# Recognizing a Nonpolar Patch with a Charged Rim

The site on this STAS/SEC14 domain-containing protein from Gammaproteobacteria posed a problem of mixed chemistry. Its helices exposed alanine, valine, leucine and phenylalanine side chains, bordered by carboxylates and an arginine. A binder had to cover the nonpolar surface while leaving those charges with either water or a partner.

Target sequence: MERIGDIGVFRLEGESRLEPAVKRVAEAIHDARELGLRKLMVVTSGLTGLGPLTVADRLGMVREWAEATQGRLVMAMVTHPDLIDPERFGVVAAASFGLHGNVFTSEAPALDWLGEQP

Starting minibinder, 66 residues: NLFLERYPDLSVEEFTPEIEPLFAPLLLHQYIANGGNLEVVEYWRRVFKRKMRELIEEFKEFKAAQ

Computed backbone of the complex, before any changes:
């Protein structure tokens, strides 16, 4: 797994359907935990083909990722603005499932935010 | 759909009360995060009510496609 200090980095690029992409992120979460990491940046700004994300899509992905973290990993998503809910519903729902996370449109602020976390 | 697949045998009438408990903690979290500001809470209550209605419509479409 790519690393920037104590932060794991996982990148997805190319055309993908949502469910395979969600599963690959869940695998990266498991890999980060196996390595003893506590911070993960997931970069999905290079993904295409996901289409508009529904409320159910957002609940499904954050519940799956929250389950994978088991409360042991802080996660920042770096993704295309079109995939971010205008009310940031995914971040809010993730907290309810026990996932401490945030979403960004570029890597620098994501790394800054992760560096501020315990 | 990863979320909706967990409820394949529910009717729409059964789905609604099943997912309502997911939204109450969201509102509480926003209340705490915003220092108890009631206008912010009312904003989020409207947002979550809309999201819940969207989710119910998505469930109807999911059931019709089965």
């Amino acid at each position: 797994m790519e690393r920037i200090g104590d932060i794991g980095v996982f990148r997805l690029e190319g055309e993908s359907r949502l469910e395979p992409a969600v599963k690959r992120v869940a695998e990266a979460i498991h890999d980060a935990r196996e390595l003893g990491l506590r911070k993960l940046m997931v970069v999905t700004s290079g993904l295409t083909g996901l289409g508009p994300l529904t409320v159910a899509d957002r609940l499904g992905m954050v519940r799956e990722w929250a389950e994978a973290t088991q409360g042991r990993l802080v996660m920042a998503m770096v993704t295309h603005p079109d995939l971010i809910d205008p009310e940031r519903f995914g971040v809010v729902a993730a907290a309810s499932f026990g996932l401490h996370g945030n979403v960004f449109t570029s890597e620098a602020p994501a790394l800054d935010w992760l560096g501020e976390q315990p | 759909n990863l979320f909706l697949e967990r409820y394949p045998d529910l009717s729409v009438e059964e789905f609604t009360p099943e997912i309502e408990p997911l939204f109450a903690p969201l509102l509480l979290h926003q209340y705490i995060a915003n220092g108890g500001n009631l206008e912010v809470v009312e904003y989020w209550r409207r947002v979550f009510k809309r999201k819940m209605r969207e989710l119910i419509e998505e469930f109807k479409e999911f059931k019709a496609a089965q």

Every structure and every change in binding described here was predicted by computation, and none was measured. The binder met the target with an N-terminal loop and two helices. Each design was made from the parent sequence, the best found up to that point, and its replacements were kept only where stated.

## The N-terminal loop and the helices behind it

The first design combined Asn1Asp and Leu2Tyr in the loop with Glu54Val in the second helix, and the modelled interface deteriorated. Binder Asn1 had hydrogen-bonded to target Glu19 and Asp57, whereas aspartate lost those bonds and set a negative charge beside Asp57. The tyrosine exchanged target Val22 for Gly60, and the valine still touched target Val55. Charge repulsion was a plausible cause, though it was not isolated.

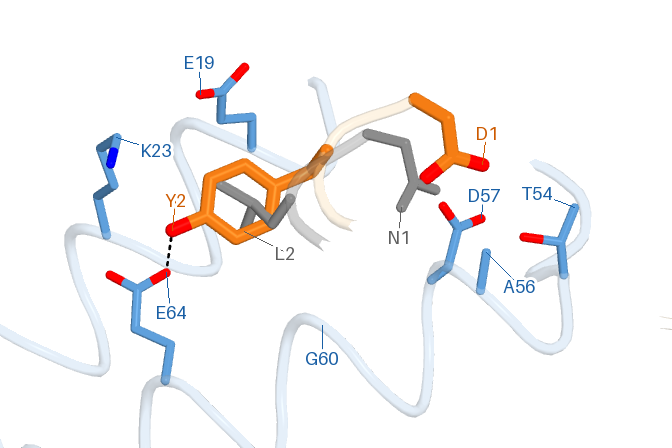
Leu2Tyr and Asn1Asp near target Glu19, Ala56, Asp57 and Gly60, with old side chains gray, new ones orange and target residues blue. The close-ups each come from a single predicted structure, whose polar contacts are dashed; the description keeps to bonds found in a majority of the models.

Leu28Glu, in the first helix, left the modelled interaction about as strong as before. Neither side chain made lasting contact with the target, which probably explained why a new charge mattered so little.

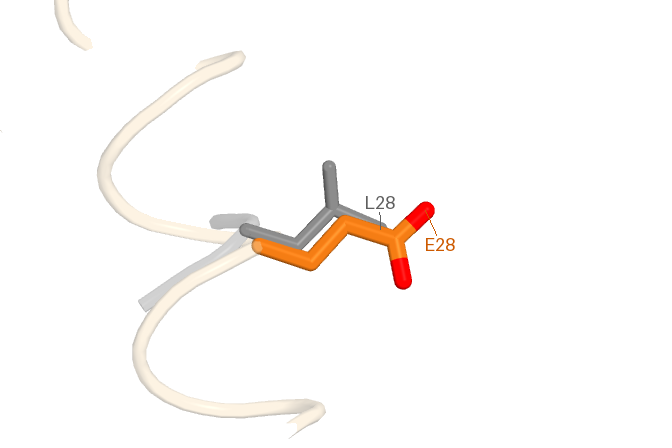
Leu28Glu, with no target residue near enough to draw.

With Phe3Leu and Arg6Ser in the loop and Glu58Gln in the second helix, the binder was less likely to bind, by the model. Leucine retained the phenyl ring's contacts with target Ala56 and Leu59 but fell short of Arg63. Serine hydrogen-bonded to that arginine, but the salt bridge to target Glu67 was gone. Binder Glu58 had accepted hydrogen bonds from the backbone of target Val55 and Ala56, and glutamine kept only the latter.

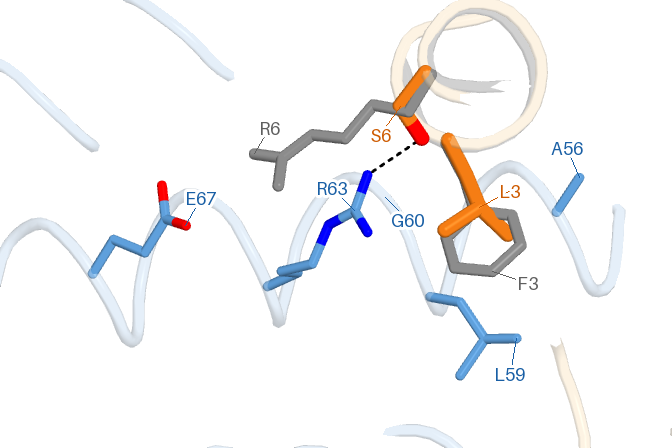
Phe3Leu and Arg6Ser beside target Ala56, Leu59, Arg63 and Glu67.

Glu42Asp made no appreciable difference to the modelled interface. It shortened a second-helix acid that did not engage the target in either form, although binder Gln30 lost contact with target Val92.

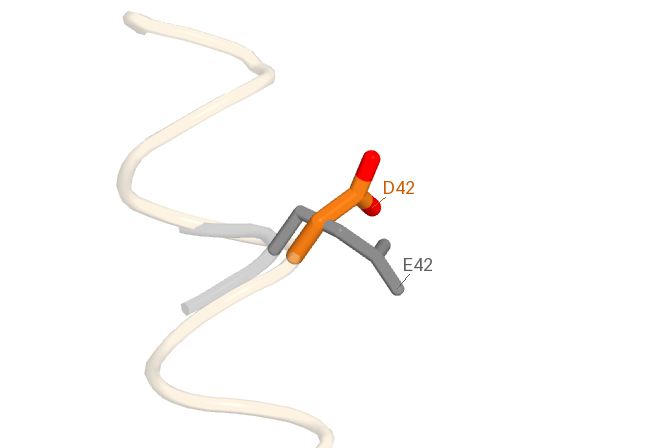
Glu42Asp, with no target residue within drawing range.

When the loop carried Phe3Met alone, the modelled interaction became much weaker. The ring had rested against target Ala56, Leu59 and Arg63, and with methionine the binder could not be placed reliably. This suggested that a flexible nonpolar chain was a poor substitute for a flat, rigid ring.

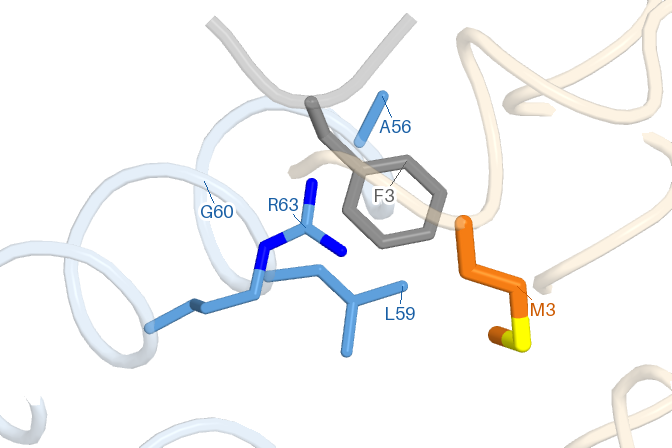
Phe3Met, laid onto the parent's pose, with target Ala56, Leu59, Gly60 and Arg63.

Phe3Tyr, at the same position, made binding less likely by the model. Tyrosine held on to target Ala56 and Leu59 but touched Gly60 in place of Arg63, and binder Asn1 lost its backbone hydrogen bond to target Glu19. Aromatic character was apparently not enough, perhaps because accommodating the hydroxyl shifted the loop.

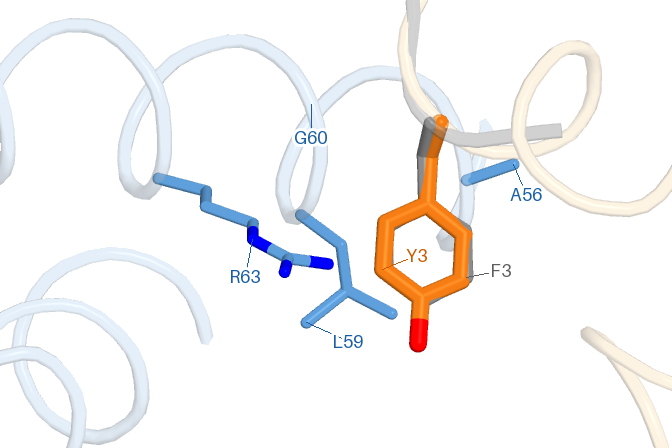
Phe3Tyr among target Ala56, Leu59, Gly60 and Arg63.

## The second helix and its surroundings

Glu20Asp in the first helix was combined with Trp44Ser and Lys51Tyr in the second, and the modelled interaction weakened. Binder position 20 had no steady contact before or after. Serine gave up tryptophan's packing against target Glu87 and Val92. Tyrosine still lay against target Val55 and Phe89 and hydrogen-bonded to Asp85, but could not reproduce lysine's salt bridges to Asp85 and Glu87. The bridge from binder Arg50 also disappeared, so lost charge pairing and lost burial may both have contributed.

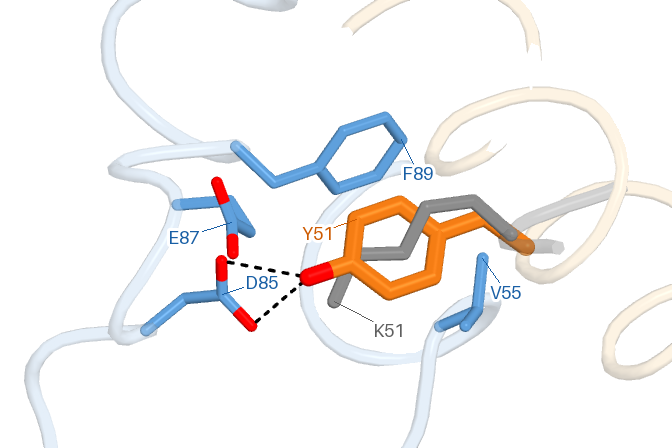
Lys51Tyr with target Val55, Asp85, Glu87 and Phe89.

Leu4Phe in the loop was combined with Thr16Ile in the first helix and Phe48Leu in the second, and the modelled interface improved. Binder Phe4 covered target Ala56 as leucine had, while position 16 stayed out of contact. Binder Leu48 kept target Phe89 but released Val92, and binder Phe3 gained a backbone hydrogen bond to target Arg63. The loop may have become better seated, but no single replacement could be credited. All three entered the parent sequence.

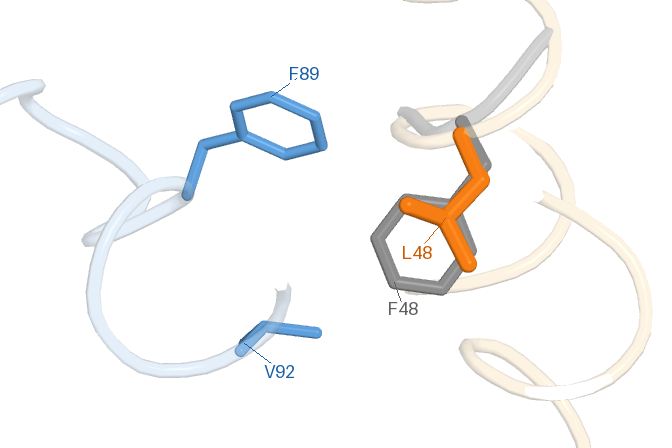
Phe48Leu next to target Phe89 and Val92.

## The edges of the interface

After the charge reversal Glu54Arg in the second helix, the design was about as likely to bind, by the model. Either side chain leaned on target Val55, a contact that presumably relied on methylene groups more than on charge.

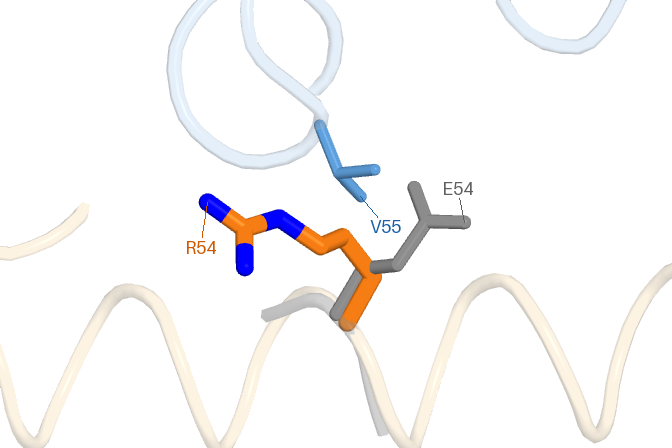
Glu54Arg alongside target Val55.

Asn1His, at the binder's tip, left the modelled interface essentially as good as the parent's. A hydrogen bond to target Asp57 gave way to packing against Ala56, possibly an even exchange.

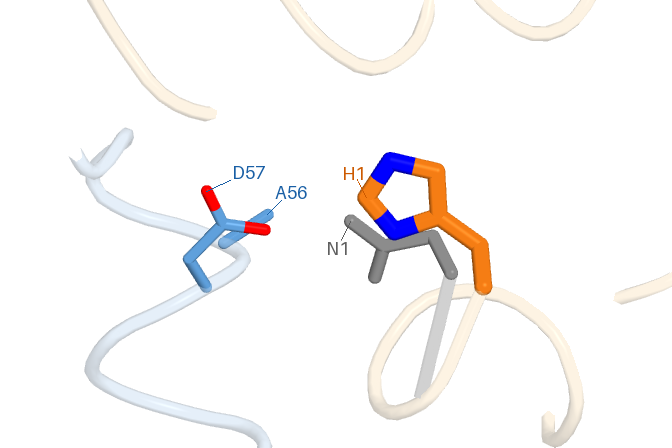
Asn1His near target Ala56 and Asp57.

With Glu39Arg in the second helix, the modelled interaction held steady. Neither the acid nor the base found a regular partner on the target.

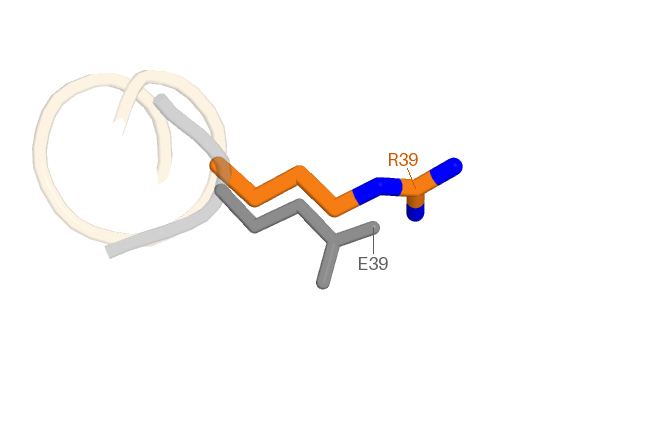
Glu39Arg, with no target residue close enough to appear.

## Where the loop and helices converge

The next design carried Leu2Ala, Phe4Ile and Glu58Asp, and its modelled interface deteriorated sharply. Alanine lost leucine's contacts with target Glu19 and Val22, while isoleucine still met Ala56. Aspartate, a methylene shorter than glutamate, only grazed target Thr54, Val55 and Ala56, and no longer hydrogen-bonded to the backbone there. Binder Phe3 also lost part of its packing and its bond to target Arg63, so the shorter side chains may together have loosened the whole region.

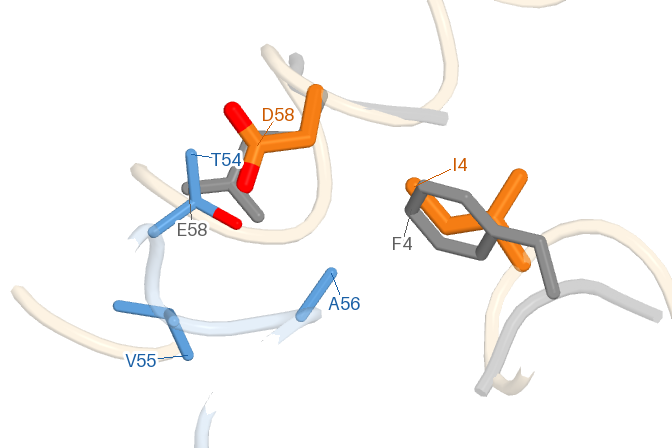
Glu58Asp and Phe4Ile around target Thr54, Val55 and Ala56.

Phe3Leu and Arg6Tyr, together with Phe23Ile in the first helix, weakened the modelled interaction. Leucine again reached only target Ala56 and Leu59. Tyrosine forfeited the salt bridge to target Glu67 and scarcely met Arg63, and isoleucine lay against target Leu59 where phenylalanine had met Phe89. Any of these losses could have mattered.

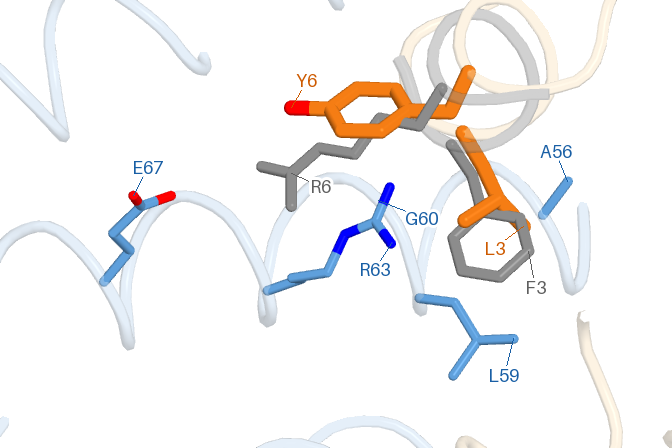
Phe3Leu and Arg6Tyr facing target Ala56, Leu59, Arg63 and Glu67.

A design with Leu22Val and Gln30Trp in the first helix and Glu58Lys in the second was far less likely to bind, by the model. In the parent, these positions had respectively brushed target Ser96 and Phe97, touched Val92, and bonded to the backbone of Val55 and Ala56. No dependable arrangement emerged from which to read new contacts. Lysine's side chain cannot accept hydrogen bonds from backbone amides, which offered one explanation, and tryptophan's bulk offered another.

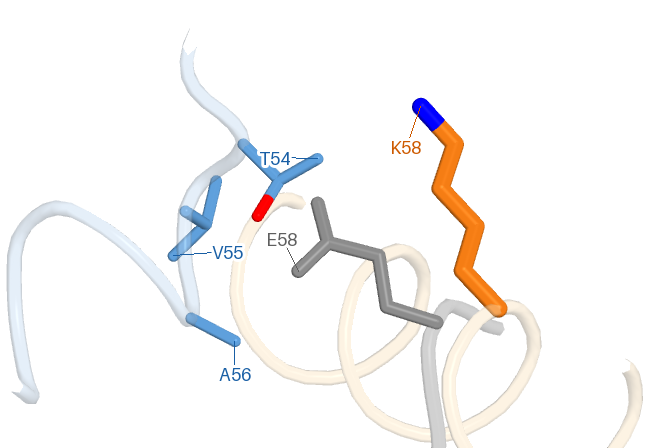
Glu58Lys, superimposed on the parent's pose, with target Thr54, Val55 and Ala56.

## Opposite the target's acidic loop and adjoining helix

When Phe3Met accompanied Arg50Met and Lys51Gln, the modelled interaction grew much weaker. The neutral second-helix residues abolished the salt bridges to target Asp85 and Glu87, although glutamine still contacted Val55 and Phe89. Binder Met3 this time lay against target Ala56, Leu59 and Arg63, but lacked the parent's Gly60 contact and backbone hydrogen bond. Since Phe3Met alone had been very damaging, the cost of removing the charges remained uncertain.

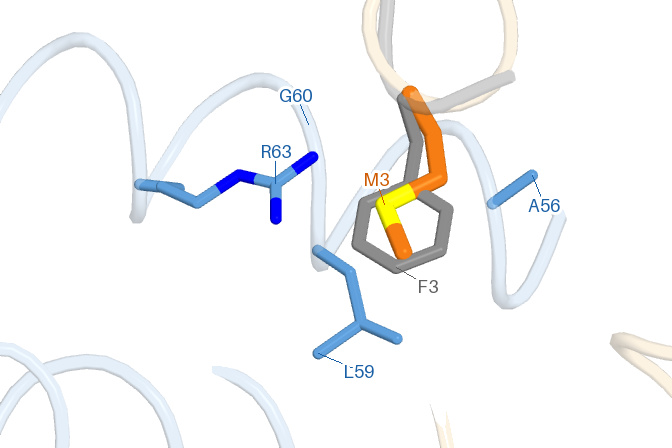
Phe3Met against target Ala56, Leu59, Gly60 and Arg63.

With Phe4Asp, Trp44Arg and Arg50Lys, the modelled interface deteriorated. Binder Arg44 still touched target Val92, and binder Lys50 preserved the salt bridge to target Glu87. The losses lay in the binder's loop, where Asp4 left target Ala56, Asn1 lost target Asp57, and Leu2 slipped from target Glu19 and Val22 to Ala56. This pointed tentatively to the carboxylate, a poor match for an alanine methyl group.

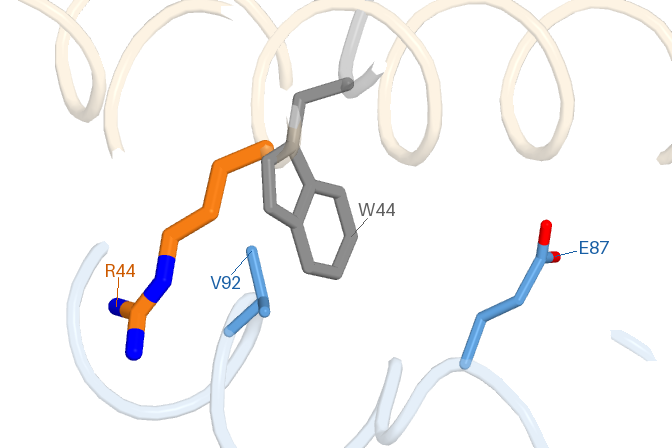
Trp44Arg beside target Glu87 and Val92.

With Pro25Gly in the first helix, the modelled interaction got stronger. Both residues merely skimmed target Ser96, so direct contact did not explain the gain. Nearby, binder Leu22 settled against target Leu59 and Phe97, while binder Leu2 gained target Gly60 and binder Tyr7 lost its hydrogen bond to target Arg63. Removing the rigid proline may have let the helix adjust its fit. The replacement was kept.

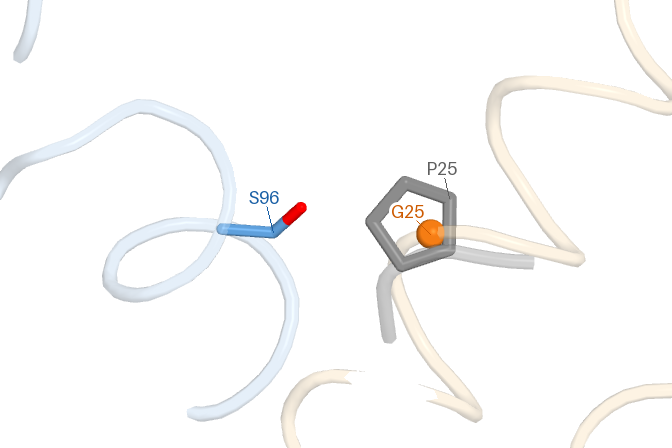
Pro25Gly near target Ser96.

## The interface as a whole

The best design carried Leu4Phe, Thr16Ile, Pro25Gly and Phe48Leu, and by the model it was far more likely to bind than the starting minibinder.

Final sequence: NLFFERYPDLSVEEFIPEIEPLFAGLLLHQYIANGGNLEVVEYWRRVLKRKMRELIEEFKEFKAAQ

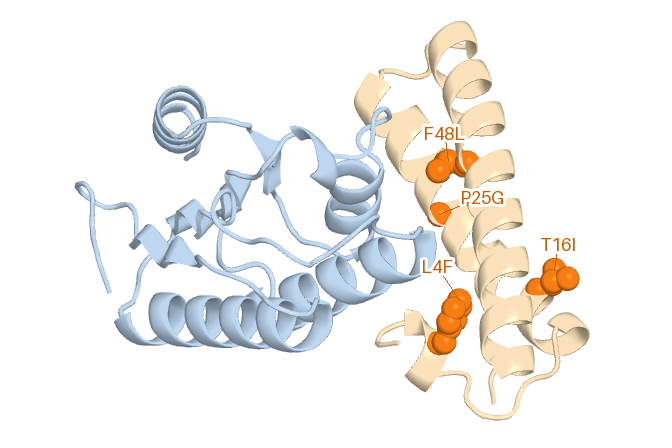
The final complex, with the target pale blue, the binder pale orange and side chains that differ from the start as orange spheres.

In the binder's loop, the predictions most clearly favored phenylalanine at position 3, against target Ala56, Leu59, Gly60 and Arg63. Evidence from combined replacements also supported leucine at 2, a large nonpolar residue at 4, and arginine at 6 to pair with target Glu67.

Along the binder's helices, glycine was preferred to proline at 25. The best model covered the target's nonpolar patch, from Val55 and Leu59 across to Phe89, Val92 and Phe97, with binder Leu22, Phe23, Leu26, Trp44, Leu48 and Leu55. Combined replacements further favored positive side chains at 50 and 51, opposite target Asp85 and Glu87, and glutamate at 58, long enough to reach the backbone of target Val55 and Ala56. Binder positions 28, 39, 42 and 54 tolerated the single replacements tried, as position 1 tolerated histidine.

The predictions argued against methionine or tyrosine at binder position 3. With less certainty, they also disfavored leucine there, an acid at 1 or 4, neutral residues at 50 and 51, and any shortening, neutralization or charge reversal of Glu58.